The target was an ABM domain-containing protein from Hyphomicrobiales, possibly one domain of a longer chain.

Target sequence: MQSKVIELVSFSLKPSADPGAFLSDNAAVEAFCRGQEGFVSRRLSRDDNGGWVDCVEWESMEAAQAAAKAIGKAEGVGPWLAAIDMDGLAMRHLTVQAAL

The binder was a nanobody, numbered here sequentially along its chain.

Starting sequence: QVQLVESGGGLVQTGDSLRLSCAASGRTDDFNGYGWFRQAPGKERELVAAIFDGSGITYYADFAKGRFTISRDNAKNMLYLRMSSLKPEDTAVYYCAASDSLFYLLNEDFVDYWGQGTQVTVSS

The two are predicted to dock like this:
Amino acid sequence: MQSKVIELVSFSLKPSADPGAFLSDNAAVEAFCRGQEGFVSRRLSRDDNGGWVDCVEWESMEAAQAAAKAIGKAEGVGPWLAAIDMDGLAMRHLTVQAAL
Amino acid sequence: QVQLVESGGGLVQTGDSLRLSCAASGRTDDFNGYGWFRQAPGKERELVAAIFDGSGITYYADFAKGRFTISRDNAKNMLYLRMSSLKPEDTAVYYCAASDSLFYLLNEDFVDYWGQGTQVTVSS
């Protein structure tokens, strides 16, 4: 049985970006995730200081890595990606050690 | 195996322009992002600019904004960095980089493939 993986991306939006438009553009990312083999769940969250976290669960490291390769070419995700301030963006893949 | 080969470096004067090229070969259809890094003597390697293959989205380090332009010719598997208004501080070895993942270029520890580098020297 392969261990499940959490893909955790933290970031801010560009100062010029509208968070409402970012959430609207997010629909393309939702469609992408639903179509990817091994997708389990996703939570896109923000804090009070303009920090964002995209937390995605995958069935395996292979699924997470395949999705990371594919998203850059996914239809419609460009505007969502363009809103992200790439300075300070951090990405981690975490192997799940325990779950309820 | 993927190979990245940079060219176009050299000695130029302050204020000059220079275009770097990177030829990619091998299994290049797996790459989602291309970038340029640089390393000055005694300094850590730092990201200069990146471009996403599919969307064309670009990123520039603060020192590069307004002076450097990254571009990609997907049909020829070429990556370019046009540098203008060059300063002595731009003196470095410039490396082409590629990743098969969206965000891996933003941290050199996660870059999948590196070129051998091309020297750019800017005299005062």

The site on the target comprised helical residues from Q65 to A82, strand residues V9, M91 and H93, and loop residues including M86, D87 and L89. Every structure and outcome below was computed, not measured. Each mutant was compared with the parent sequence, meaning the best design up to that point.

## Mutant 1: N32D, Y104H, F110L

The starting nanobody had no reliable pose, so no contacts could be assigned to N32 in CDR1 or to Y104 and F110 in CDR3. Together, N32D, Y104H and F110L made for a worse predicted binder. Its pose was also uncertain, leaving no structural explanation.

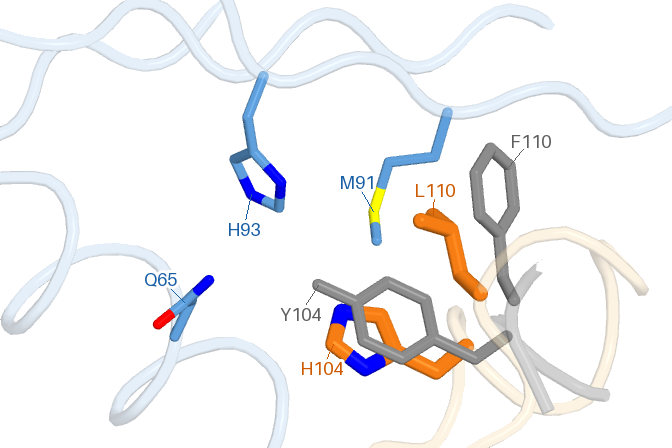
Y104H and F110L with target Q65, M91 and H93; in close-ups, old side chains are gray, new ones orange and target residues blue. Throughout, dashed lines are the polar contacts of just the one model drawn; some don't hold up in repeat predictions, and the text doesn't count them.

## Mutant 2: N32R, D53Y

N32R in CDR1 and D53Y in CDR2 put larger side chains at two positions without known contacts. The mutant was predicted to grip the target less firmly. Again, no dependable pose emerged to show why.

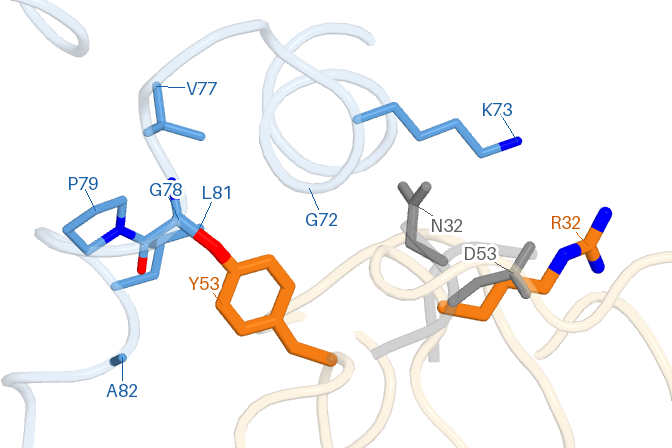
N32R and D53Y with target residues including G72, K73 and L81.

## Mutant 3: G54F, F110L

G54F added an aromatic ring to CDR2, and F110L removed one from CDR3; neither old residue had assignable contacts. Predicted binding went up, and this became the parent sequence. F54 lay against target G72 and L81, while L110 grazed M91. Glycine leaves room for a ring to approach a helix, which may have helped, although neither change was tested alone.

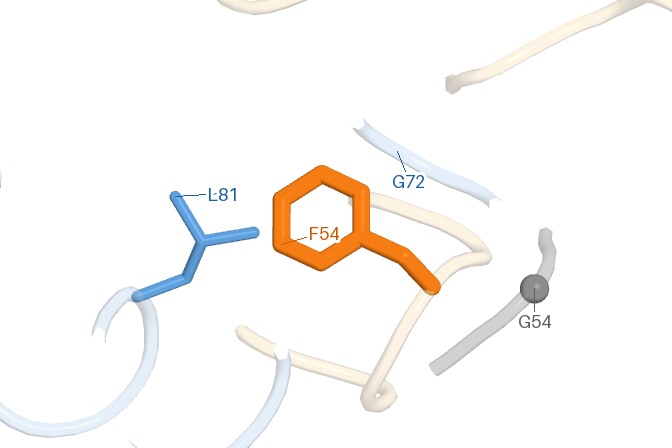
G54F with target G72 and L81.

## Mutant 4: S101R

In CDR3, S101 had touched only target A68. S101R made for a better predicted binder and was kept. The arginine stretched along Q65, A68 and K69, and the binder's F103 gained contact with target V9 and M91. The longer chain probably covered more of the helix, outweighing any repulsion from K69, which the binder's R27 now also approached.

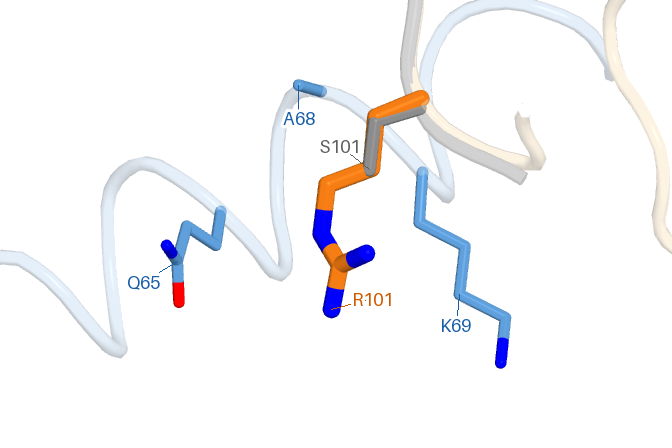
S101R with target Q65, A68 and K69.

## Mutant 5: Y104S, L106S

In CDR3, Y104 had rested on target M91 and H93, and L106 on M86 and L89. Changing both to serine gave a weaker predicted grip. S104 made no stable contact and S106 retained only L89. Serine was probably too small and polar to cover this largely nonpolar surface, despite new contacts elsewhere.

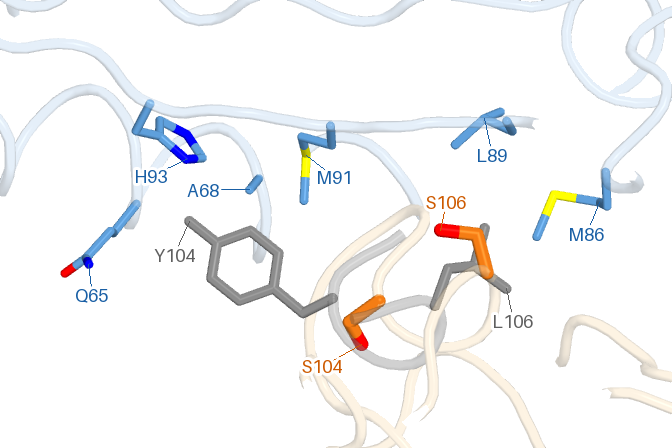
L106S and Y104S with target residues including M86, L89, M91 and H93.

## Mutant 6: I57Y, L102F, L110M

I57 in CDR2 had touched target A82. In CDR3, L102 had nestled against I71 and L81, with a backbone hydrogen bond to A68, and L110 had brushed M91. With I57Y, L102F and L110M, predicted binding fell sharply. Y57 scarcely reached A82, but F102 added M86 and M110 settled onto M91. These contacts did not explain the loss, though the rings may have been too bulky.

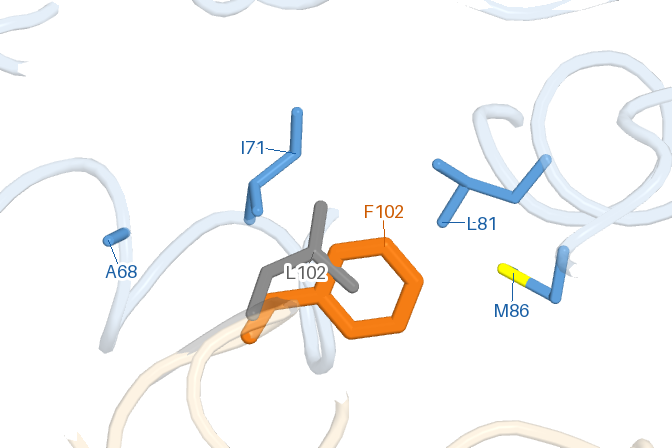
L102F with target A68, I71, L81 and M86.

## Mutant 7: D30L

D30 in CDR1 had lain against target K69. D30L left predicted binding essentially unchanged and was not kept. The leucine only skimmed K73, and the binder's R27 no longer sat near K69. Relief of that repulsion may have offset the lost contact, or this position simply mattered little.

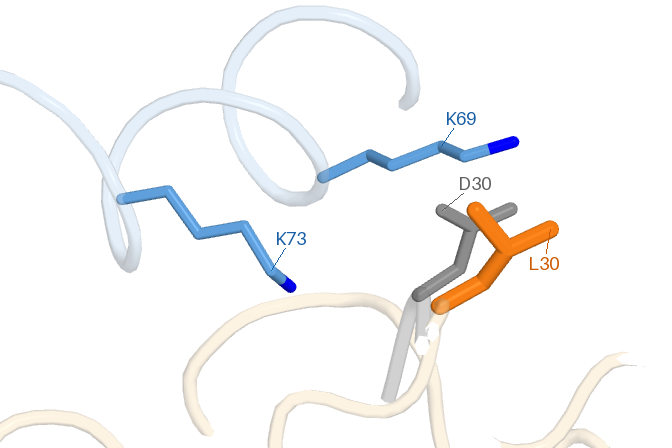
D30L with target K69 and K73.

## Mutant 8: D100E, R101N, F103L

In CDR3, D100 had formed a salt bridge with target K69, R101 had lined the helix, and F103 had covered V9, M86, L89 and M91. D100E, R101N and F103L yielded a far weaker predicted grip. No reliable pose remained. Shrinking two well-placed side chains was a plausible cause, but the three effects could not be separated.

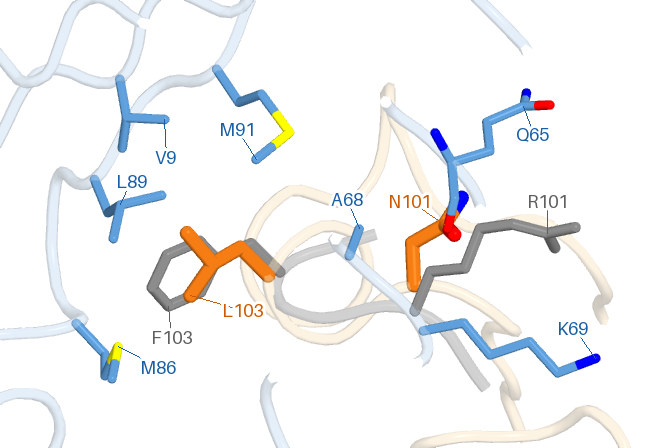
F103L and R101N with target residues including V9, K69 and M91.

## Mutant 9: R101I, L102K

R101I and L102K replaced the CDR3 residues lying on target Q65, A68 and K69, and on I71 and L81, respectively. Predicted binding went down. I101 lost A68, while K102 touched A68, I71 and M91 but lost L81 and the backbone hydrogen bond. A charged side chain probably suited these nonpolar neighbours poorly, although the shorter residue at 101 may have contributed.

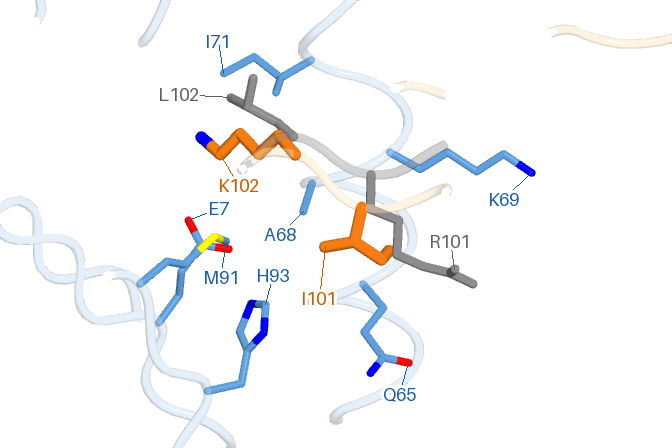
L102K and R101I with target residues including A68, I71 and M91.

## Mutant 10: Y104L, L106I

Y104L and L106I placed aliphatic side chains where CDR3 had met target M91 and H93, and M86 and L89. The pair made for a much worse predicted binder, with no dependable pose. Hydrophobicity alone seemed insufficient: leucine lacks tyrosine's flat ring, and isoleucine branches closer to the backbone than leucine.

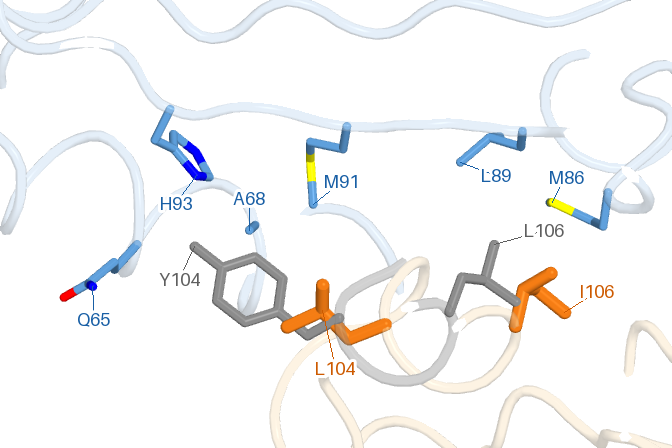
L106I and Y104L with target M86, L89, M91 and H93.

## Mutant 11: D53V, I57V, D100E

In CDR2, D53 had made no lasting contact and I57 had touched target A82; in CDR3, D100 had paired with K69. D53V, I57V and D100E gave a firmer predicted grip, and all were carried forward. V53 stayed out of contact, V57 added L81, and E100 preserved the salt bridge.

Nearby, the binder's F52 gained L81, F54 traded L81 for K73, and Y59 hydrogen-bonded to target D87. CDR2 may have seated better as a whole, but no single change could be credited.

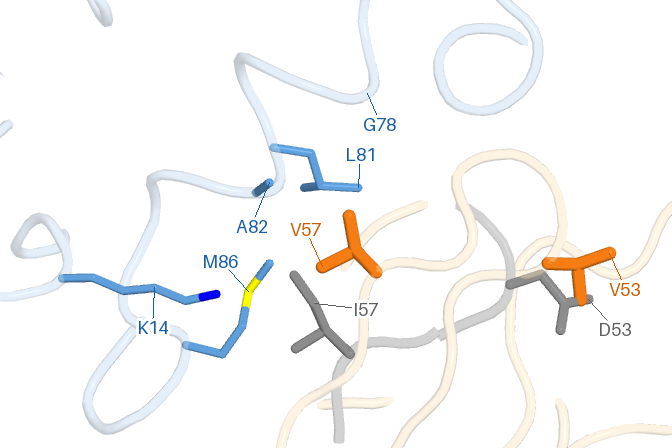
I57V and D53V with target residues including G78, L81 and A82.

## Mutant 12: F31I, N32S, F54V

In CDR1, F31 had lacked a stable contact and N32 had hydrogen-bonded to the backbone of target K69; in CDR2, F54 had covered G72 and K73. With F31I, N32S and F54V, predicted binding dropped. I31 remained unengaged, S32 grazed G72, and V54 kept only G72. Despite gains elsewhere, the binder's F52, Y59 and L106 lost contacts with L81, D87 and M86, respectively, suggesting a less favourable seating.

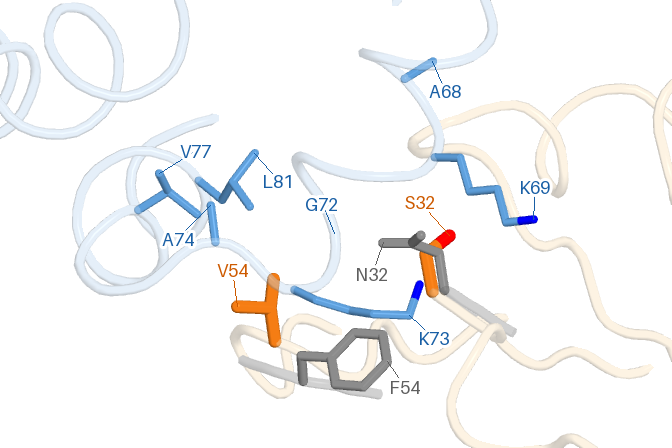
F54V and N32S with target K69, G72 and K73.

## Mutant 13: F52Y, F103Y

F52 in CDR2 had touched target L81 and M86, which F103 in CDR3 shared along with V9, L89 and M91. F52Y and F103Y, each adding a hydroxyl, made for a far worse predicted binder. Y103 kept its neighbours, but Y52 disengaged and the binder's Y59 lost its bond to D87. Either hydroxyl may have been costly to bury on this nonpolar patch.

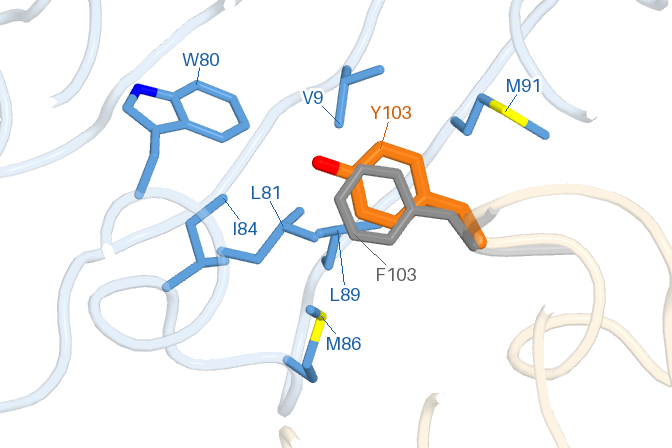
F103Y with target V9, L81, M86, L89 and M91.

## Mutant 14: N32S, F54V, S55G

N32S and F54V again replaced the residues meeting target K69, G72 and K73, now with S55G in CDR2, where serine had brushed G78 and L81. The predicted grip was firmer, and this became the parent sequence. V54 touched G72 and V77 and formed a backbone hydrogen bond with G72, while the binder's D29 gained one to K73. S32 and G55 made only glancing contacts.

Glycine's flexibility may have let CDR2 approach the helix. However, this mutant also differed from mutant 12 in retaining F31, so S55G was not isolated.

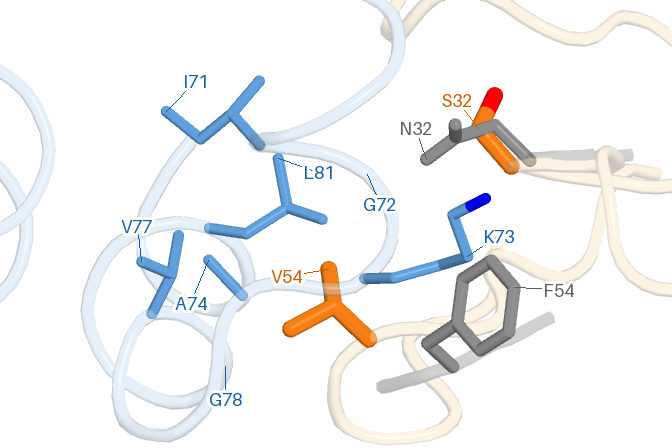
F54V and N32S with target residues including G72, K73 and V77.

## Mutant 15: T58S, L102F, L106I

T58 in CDR2 had skimmed target K14; in CDR3, L102 had lain on I71 and L81, and L106 on M86 and L89. With T58S, L102F and L106I, predicted binding fell steeply. All three kept their contacts and F102 added G72 and M86, but the binder's F52 lost L81 as V54 gained it. Crowding by the ring was possible, though L106I had also accompanied an earlier large loss.

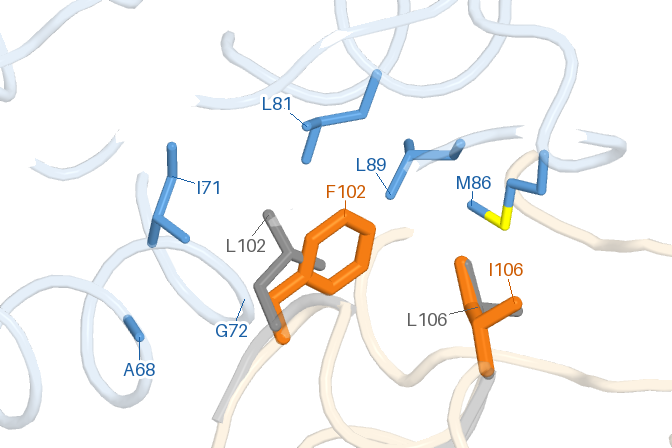
L102F and L106I with target residues including I71, L81, M86 and L89.

## Mutant 16: Y104R

Y104 in CDR3 had rested on target M91 and H93. Y104R alone made for a worse predicted binder. The arginine lost H93 and scarcely touched M91, suggesting that a flexible, charged chain could not replace a ring lying across the strand.

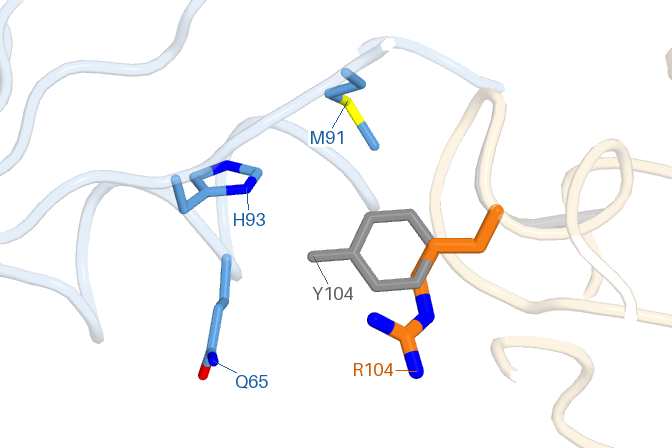
Y104R with target Q65, M91 and H93.

## The resulting interface

Mutant 14 was the best design overall, with a confidently modelled interface and far better predicted binding than the start. It carried N32S, D53V, G54V, S55G, I57V, D100E, S101R and F110L.

Final sequence: QVQLVESGGGLVQTGDSLRLSCAASGRTDDFSGYGWFRQAPGKERELVAAIFVVGGVTYYADFAKGRFTISRDNAKNMLYLRMSSLKPEDTAVYYCAASERLFYLLNEDLVDYWGQGTQVTVSS

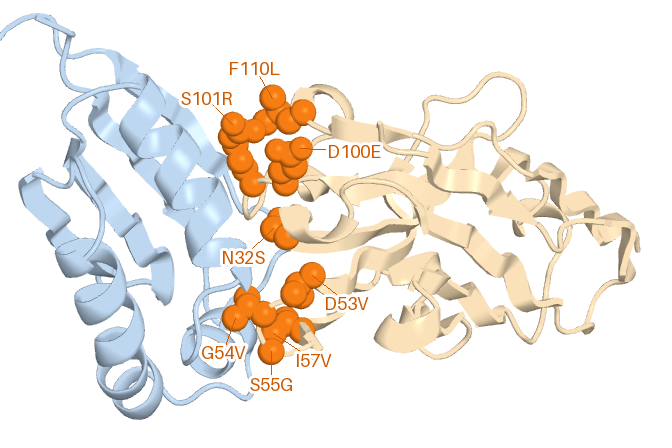
The final complex, with the target pale blue, the binder pale orange and side chains differing from the start as orange spheres.

The predictions favoured a nonpolar core in the binder: L102 against target I71 and L81, F103 across V9, L81, M86, L89 and M91, Y104 on M91 and H93, and L106 on M86 and L89. CDR2 extended it with F52 on L81 and M86, and compact V54 and V57 against the helices.

Around this core, they favoured an acidic residue at binder position 100 facing K69, a long arginine at 101 beside Q65 and A68, and Y59 bonded to target D87. Backbone hydrogen bonds tied binder positions 102 and 54 to A68 and G72.

The clearest thing to avoid was losing the tyrosine at 104. On the weaker evidence of combined changes, the predictions also disfavoured a ring or charge at 102, hydroxyls at 52 and 103, leucine at 103, and serine or isoleucine at 106. Side chains of matching shape appeared to matter more than additional contacts.